# An antibody against the helices and charged loop of a bacterial dTMP kinase

The site on this bacterial dTMP kinase posed a problem of mixed chemistry. Helical leucines offered nonpolar surface, but close by lay arginines, carboxylates and exposed backbone, all costly to take out of water without a polar partner. The binder, an antibody Fv, had to accommodate both. All structures and binding effects described here were computed, and none was measured.

Target sequence: MSSKLCPKIILEGTRLTLKTEIAFALNEHPRIVGPRRYQYHSPVISAEWCAFTNYPWGRGLINFEPQEEELAMETYRTWARLFELLKYYSWIIDRFHISTVAYQLQAHGRRYDFRWLEERLMPLGFHVVFCTRKPESFARAREERIKVSGKPSQYDNVDVFVNEQELVRSLVGGSLLPHMELDISDSNVPKAVERIADWLESVGGLYAQY

Starting antibody: VH: QVQLQESGPGLVAPSQSLSITCTVSGFSLTNYFDNWVRQPPGKGLEWLGMILTKVLIFYNSALKSRLSISKDNSKSQVFLKMNSLHTDDTARYYCARDDYDEMDYWGQGTTLTVSS VL: DIVLTQSPASLSASVGETVTITCRASGNVKKYFAWYQQKQGKSPQLLVYYADKLADGVPSRFSGSGSGTQYSLKINSLQPDDFGSYYCQHTYQSPYTFGGGTKLEIK

Structure prediction before any mutation:
Amino acid sequence: MSSKLCPKIILEGTRLTLKTEIAFALNEHPRIVGPRRYQYHSPVISAEWCAFTNYPWGRGLINFEPQEEELAMETYRTWARLFELLKYYSWIIDRFHISTVAYQLQAHGRRYDFRWLEERLMPLGFHVVFCTRKPESFARAREERIKVSGKPSQYDNVDVFVNEQELVRSLVGGSLLPHMELDISDSNVPKAVERIADWLESVGGLYAQY
Amino acid sequence: QVQLQESGPGLVAPSQSLSITCTVSGFSLTNYFDNWVRQPPGKGLEWLGMILTKVLIFYNSALKSRLSISKDNSKSQVFLKMNSLHTDDTARYYCARDDYDEMDYWGQGTTLTVSS
Amino acid sequence: DIVLTQSPASLSASVGETVTITCRASGNVKKYFAWYQQKQGKSPQLLVYYADKLADGVPSRFSGSGSGTQYSLKINSLQPDDFGSYYCQHTYQSPYTFGGGTKLEIK
């Protein structure tokens, strides 16, 4: 049977879990993007982009307000269609619908249903990697950043990340998509990428299915 | 195999406080949300609140000032506390598991009577 | 807060009849809408979620419908076991309120 290397990976998690670093490392790794004579990267996309307003701190696919809800849902439908049309691409997504659910619950108490989206993504081979840290790892990472930035007022933010991580864990656990939890407490991005590749291999997520 | 069981004091005097414990088994509280719902005798269902995380909790708007919901994931327990009880708080109190979309498993409920 | 107005409050019907219970929301709830059945002395049980999807084990004589602000539960060919109380609930945004209920009694 012919196989095409074609993983489709959604990275979820709070800030300080190195999702962006992991996304770029995945997009350079032979087990994920294959042997390439030139560095042609799979599209790295993010739902966090402020696409709905014309200013840098605006609203987008995660943090939309009620008046933008239909625009957000149509955007998710449009992405799903694009993934169906380009089904042999390796996709790397830095935050997607699970981050939207988490935000909308926290900000507005709104319970958006993305089961329809997951039902469309599942036959395409989309997999969720939930990046996490142990509670003490958040504190150390934050304290080291505070020493460099000189802004120590962020100690109370540790509990915010731990609590947000609990919410995301519950939402990932309810996902129809295959998922793993990836502990990045050691901040070892190369090791994390190997663990993701090992997991994808074990569940049949590395190669296209014909 | 999924079970929820409420336990509470049964009878409490007006102006006192209620504490009800929901003990769960067959699933992890870290993977699900929990709702509290009450039903006065002969009356309908009233949603009291939902706990999503230790700090993210939604409450019934009319009761918010008197309600506190908390949980202990390691003990598989969810707690409902209500202050300044009235006789109108007499009801059967339920906890229910929430898989994000709906309340799929309910406890048997425990009756609270508020009477002097 | 979104308020649900459920009607009728009580309903008498015979075995074999078809009945419809309705619920109107004060705001658009986008099909984030559920129906529960409560038999005398028992805990509520989920019948319908997302307006029109049957929960596991629910007989096909039950059906839900609706969108926007208007939702309905229909029970075809009533059976003796169907008598009891029925409640609607929205789950679109907090608080996740219930309707007032419908008591379905044998005529």

Residues are numbered sequentially along each chain, rather than by an antibody convention. At the start, heavy-chain CDR-H1 and CDR-H2 covered target L105 and L167, while CDR-H3 and the light chain met the target stretch from G109 to R115.

## Around the target's arginine-bearing loop

The first design combined light-chain Y92->Q and Y96->E, and predicted binding was about unchanged. Q92 kept hydrogen bonds to target R110 and R111 but lost the tyrosine's bond to E69. E96 formed a salt bridge with target R111, giving up a hydrogen bond to the G109 backbone. These exchanges may have cancelled, and the starting antibody remained the best design so far.

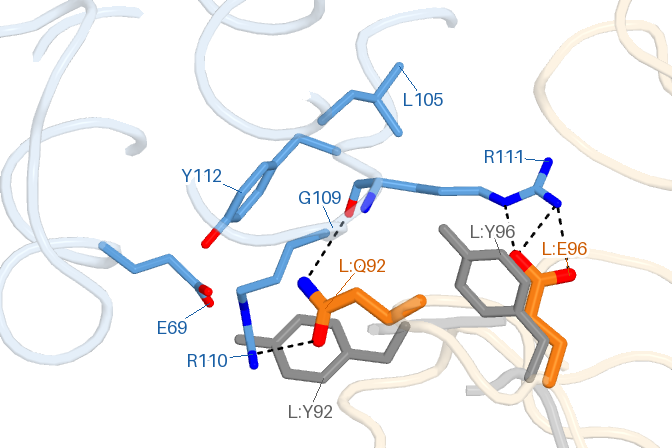
Light-chain Y92->Q and Y96->E near target E69, R110 and R111, with old side chains gray, new ones orange and target residues blue. The close-ups each come from a single predicted structure, whose polar contacts are dashed; the discussion ignores those that don't recur across predictions.

Heavy-chain Y100->M with light-chain S94->N also left computed binding about level, and neither was kept. The tyrosine had packed against target V101, L105, R111, Y112 and L171, whereas methionine retained only the backbone hydrogen bond to R111. N94 preserved the backbone pairing with target G109. The contacts did not explain why losing so much packing cost so little.

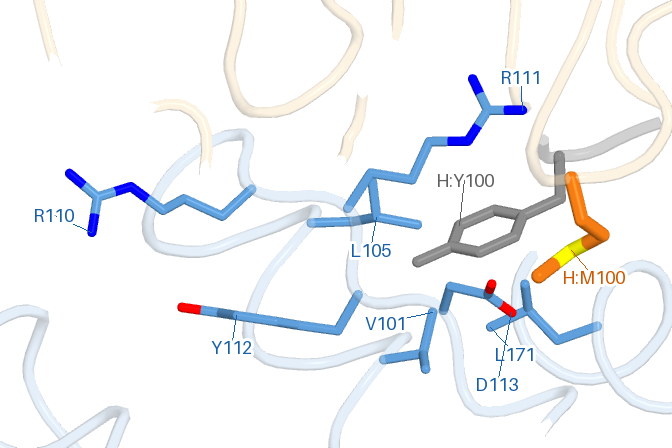
Heavy-chain Y100->M among target V101, L105, R111, Y112 and L171.

With heavy-chain N31->F and light-chain Y96->F, the antibody was predicted to bind more tightly. N31 had only grazed target S170, while F31 lay against G173, where the absence of a side chain lets a ring approach the backbone. F96 lost the hydrogen bond to target G109 but still packed against R111, now joined by heavy-chain M50. Either mutation could have supplied the gain, and both were carried forward.

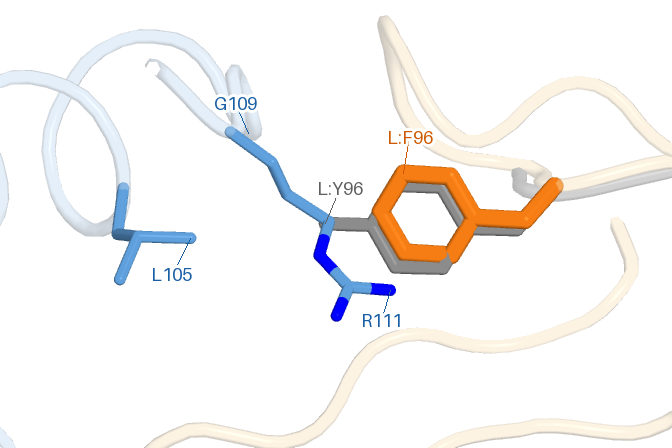
Light-chain Y96->F beside target L105, G109 and R111.

## The helical face and its borders

Heavy-chain F33->H made no appreciable difference to predicted binding and was dropped. Phenylalanine had packed against target L167 and S170; histidine left the leucine and hydrogen-bonded to the serine, apparently an even trade. Heavy-chain Y100 meanwhile shifted from target R111 toward R115, suggesting that it had no firmly fixed seat.

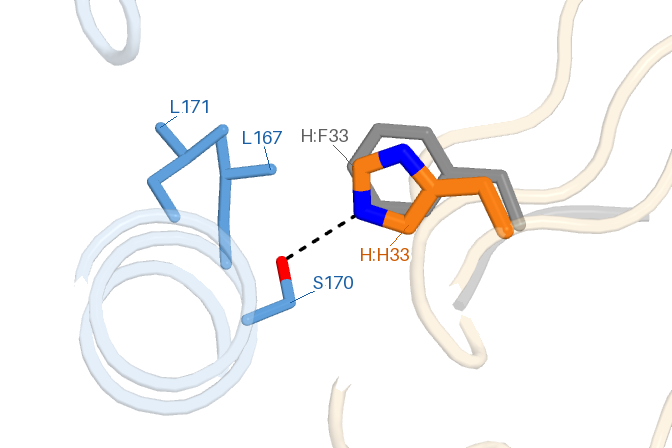
Heavy-chain F33->H near target L167, S170 and L171.

A large predicted loss followed heavy-chain T53->L and D101->L, and both were discarded. L53 touched target E166 and L167, just as threonine had. L101 packed against target R111 and D113, removing a like-charge approach to D113 but also the salt bridge with R115. Replacing that ion pair with hydrocarbon in such charged surroundings was the likelier cause, although the two mutations were not separated.

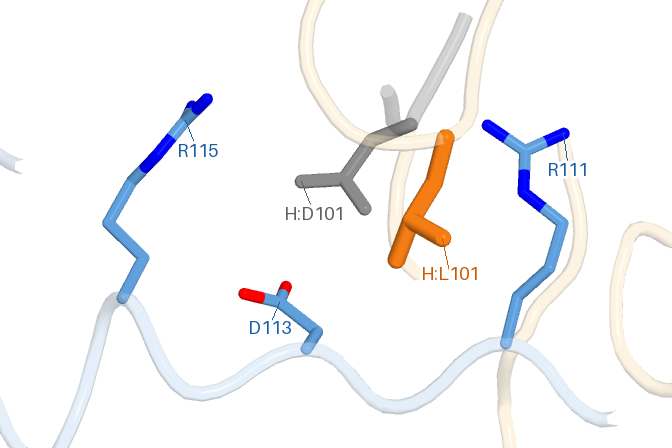
Heavy-chain D101->L among target R111, D113 and R115.

The next design carried heavy-chain F31->R and K54->S, and computed binding went up. R31 kept the packing against target G173, extended it to G174 and hydrogen-bonded to the G173 backbone, something a phenyl ring cannot do. K54 had scarcely reached target E166 despite its opposite charge, whereas the short serine bonded to it through both backbone and hydroxyl. The pair, whose shares of the gain were unresolved, entered the best design so far.

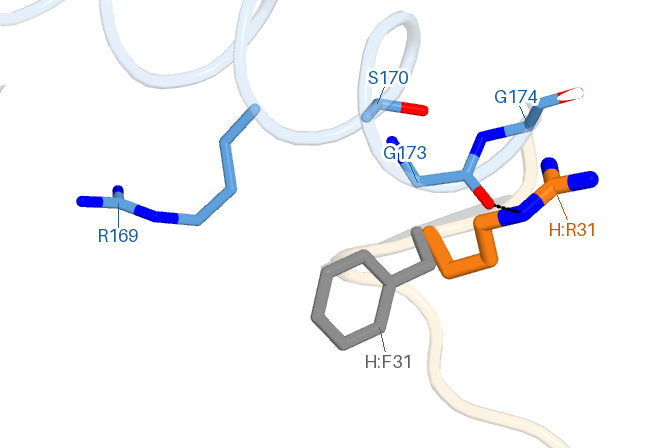
Heavy-chain F31->R beside target R169, S170, G173 and G174.

Tested alone, light-chain S94->N gave neither a predicted gain nor a loss. Asparagine added some packing against target G109, while light-chain Y92 lost its packing against E69. The hydrogen bond to G109 ran from backbone to backbone, which probably explained its indifference to the side chain. Serine stayed.

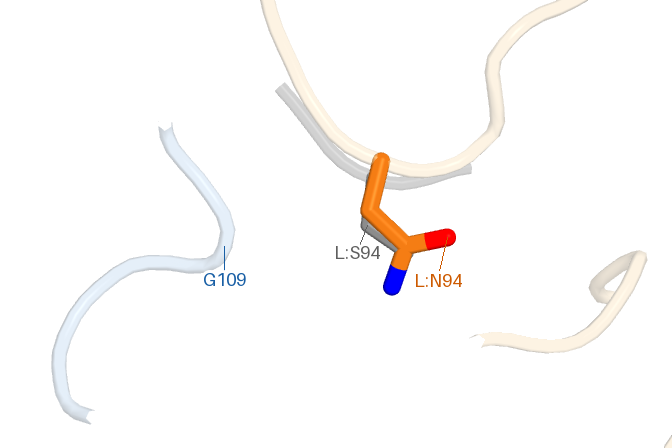
Light-chain S94->N next to target G109.

The design with heavy-chain R31->Y and F58->L was predicted to bind much more weakly and was set aside. Y31 rested against target R169, abandoning G173 and G174. L58 only brushed target L105, where phenylalanine had covered both L105 and G109. Heavy-chain M50 and light-chain F96 also came away from target R111. Since phenylalanine at position 31 had been part of an earlier predicted gain, the loss more plausibly reflected these vacated surfaces than any general intolerance of rings there.

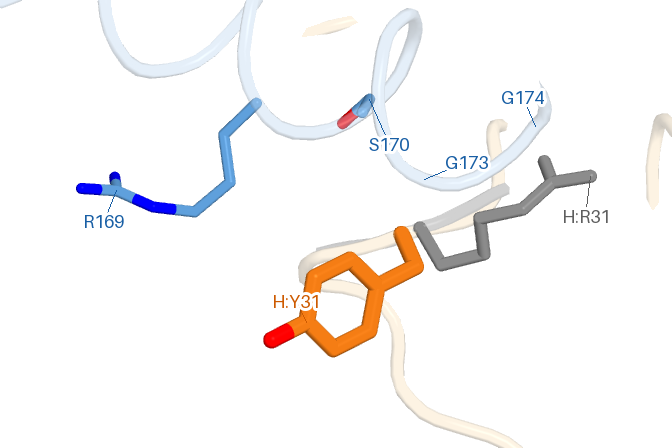
Heavy-chain R31->Y near target R169, S170, G173 and G174.

Computed binding held steady with heavy-chain F33->Y and light-chain Y49->Q, so neither was retained. Much like histidine before it, Y33 gained a hydrogen bond to target S170 while losing leucine contacts, here L167 and L171. Q49 no longer packed against target R115, and heavy-chain E102 lost its salt bridge to that arginine. New packing by heavy-chain L56 and Y100 may have compensated.

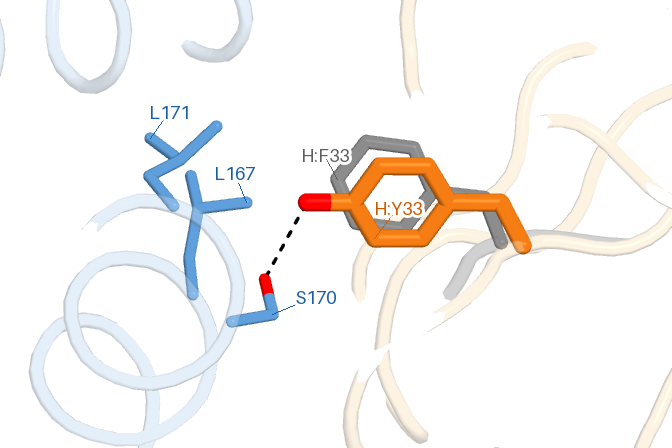
Heavy-chain F33->Y against target L167, S170 and L171.

## CDR-H3 and the neighbouring heavy-chain loops

Heavy-chain Y100->N and E102->A were predicted to bind about as well as the best design so far, which stood. Y100, by then packed against target R115 and bonded to it through the backbone, became an asparagine that hardly touched it. A102 could not keep the glutamate's salt bridge to R115. Light-chain T91 gained a backbone hydrogen bond to target R111, but the lost contacts seemed to have contributed little.

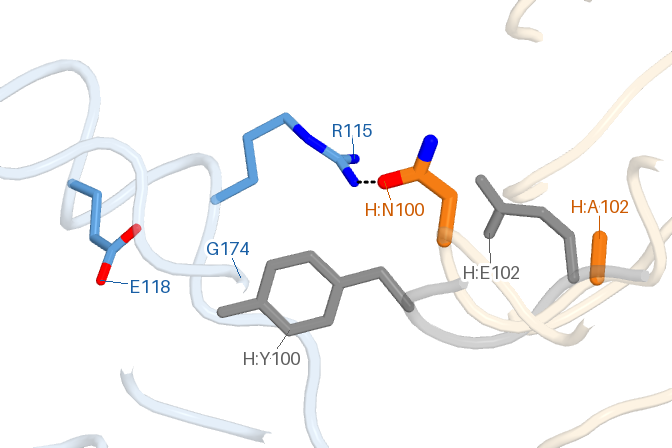
Heavy-chain Y100->N and E102->A near target R115, E118 and G174.

Heavy-chain Y100->H, on its own, produced a predicted gain and was adopted. Histidine left target R115, packed against L171 and hydrogen-bonded to both the side chain and backbone of S170, while its own backbone bonded to R111. Nearby, heavy-chain D99 gained a salt bridge with target R115, and D101 a backbone hydrogen bond to R111. A compact ring able to donate and accept hydrogen bonds apparently fitted here in a way that tyrosine, methionine and asparagine had not.

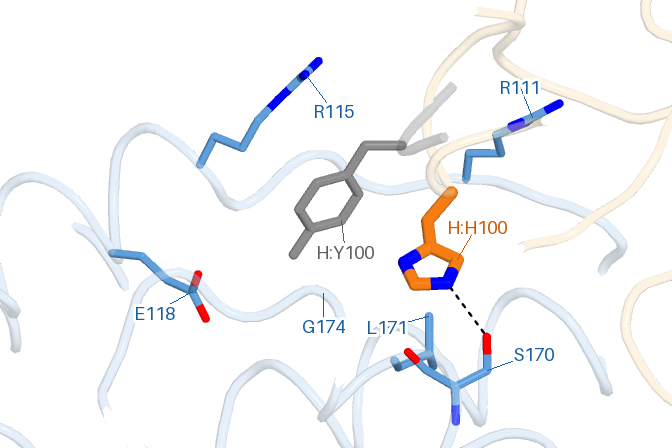
Heavy-chain Y100->H among target R111, R115, S170 and L171.

Heavy-chain T53->I with V55->I left predicted binding essentially where it was, and neither was carried forward. I53 added target N163 to the threonine's contacts with E166 and L167, and I55 packed against N163 as valine had. Between them, heavy-chain S54 lost its hydrogen bonds to target E166, perhaps offsetting the extra packing. Tolerance of isoleucine at position 53 also lent some support to blaming D101->L for the earlier loss.

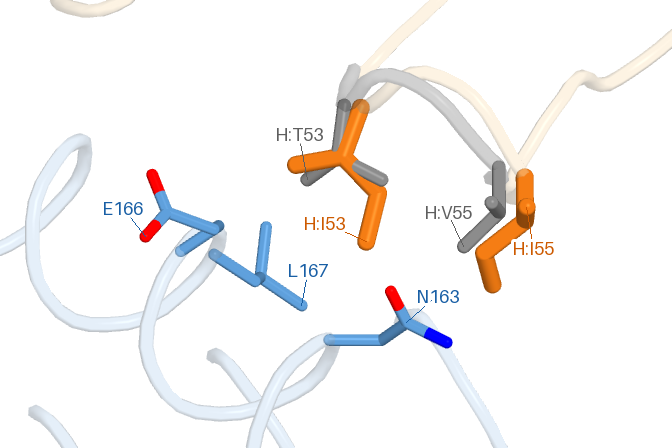
Heavy-chain T53->I and V55->I along target N163, E166 and L167.

Computed binding went down with heavy-chain D99->L, and the aspartate was kept. Leucine gained packing against target G174 and a backbone hydrogen bond to R111, but surrendered the salt bridge with R115. Heavy-chain R31 also lost its contact with target G174 and its backbone bond to S170. The leucine may therefore have both removed a useful charge and displaced a neighbour.

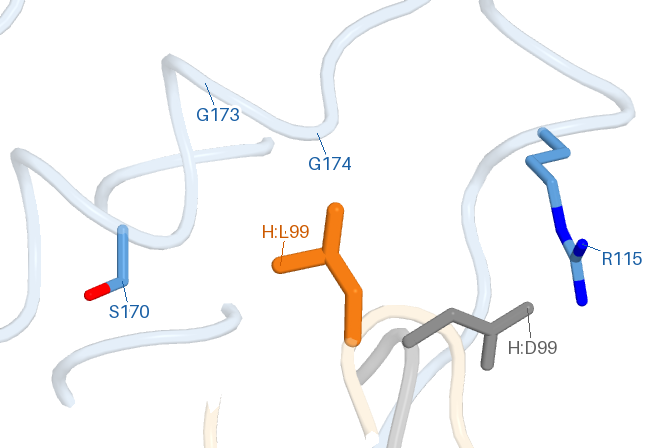
Heavy-chain D99->L near target R115, S170, G173 and G174.

Heavy-chain T30->A and S54->G brought no clear change in predicted binding and were not kept. A30 made a backbone hydrogen bond to target S170, which threonine had only skimmed. G54 lost the hydroxyl's bond to target E166 but preserved the backbone one, suggesting that the hydroxyl was dispensable, at least in this pairing.

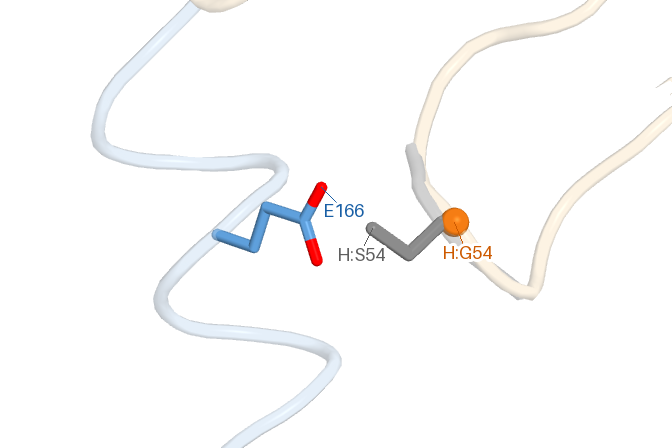
Heavy-chain S54->G beside target E166.

## What the site asks of a binder

The best design overall carried heavy-chain N31->R, K54->S and Y100->H with light-chain Y96->F. It was predicted to bind far more tightly than the starting antibody, and its interface was modelled with confidence.

Final antibody: VH: QVQLQESGPGLVAPSQSLSITCTVSGFSLTRYFDNWVRQPPGKGLEWLGMILTSVLIFYNSALKSRLSISKDNSKSQVFLKMNSLHTDDTARYYCARDDHDEMDYWGQGTTLTVSS VL: DIVLTQSPASLSASVGETVTITCRASGNVKKYFAWYQQKQGKSPQLLVYYADKLADGVPSRFSGSGSGTQYSLKINSLQPDDFGSYYCQHTYQSPFTFGGGTKLEIK

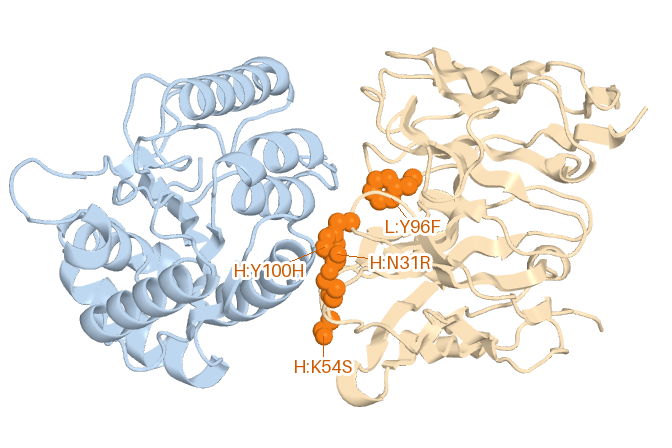
The final complex, with the target pale blue, the antibody pale orange and side chains that differ from the start as orange spheres.

The predictions favored nonpolar cover for target L105 and L167, supplied by heavy-chain F33, L52 and F58, although position 33 also accepted polar rings. Along the helix, they favored well-placed hydrogen-bonding groups: histidine at heavy-chain 100 for target S170 and, less certainly, arginine at 31 for the G173 backbone and a small residue at 54 beside E166.

In the favored designs, target R111 met heavy-chain D98 and was flanked by heavy-chain M50 and light-chain F96, while light-chain 92 and 94 paired with the target loop's backbone. Target R115 was best served by carboxylates at heavy-chain 99 and 101, with the one at 102 appearing less important.

The predictions argued against replacing those two aspartates with leucine, and against giving up heavy-chain R31 and F58 together. Extra bulk at heavy-chain 53 and 55, or a new polar bond bought at the cost of existing packing, generally brought no computed benefit.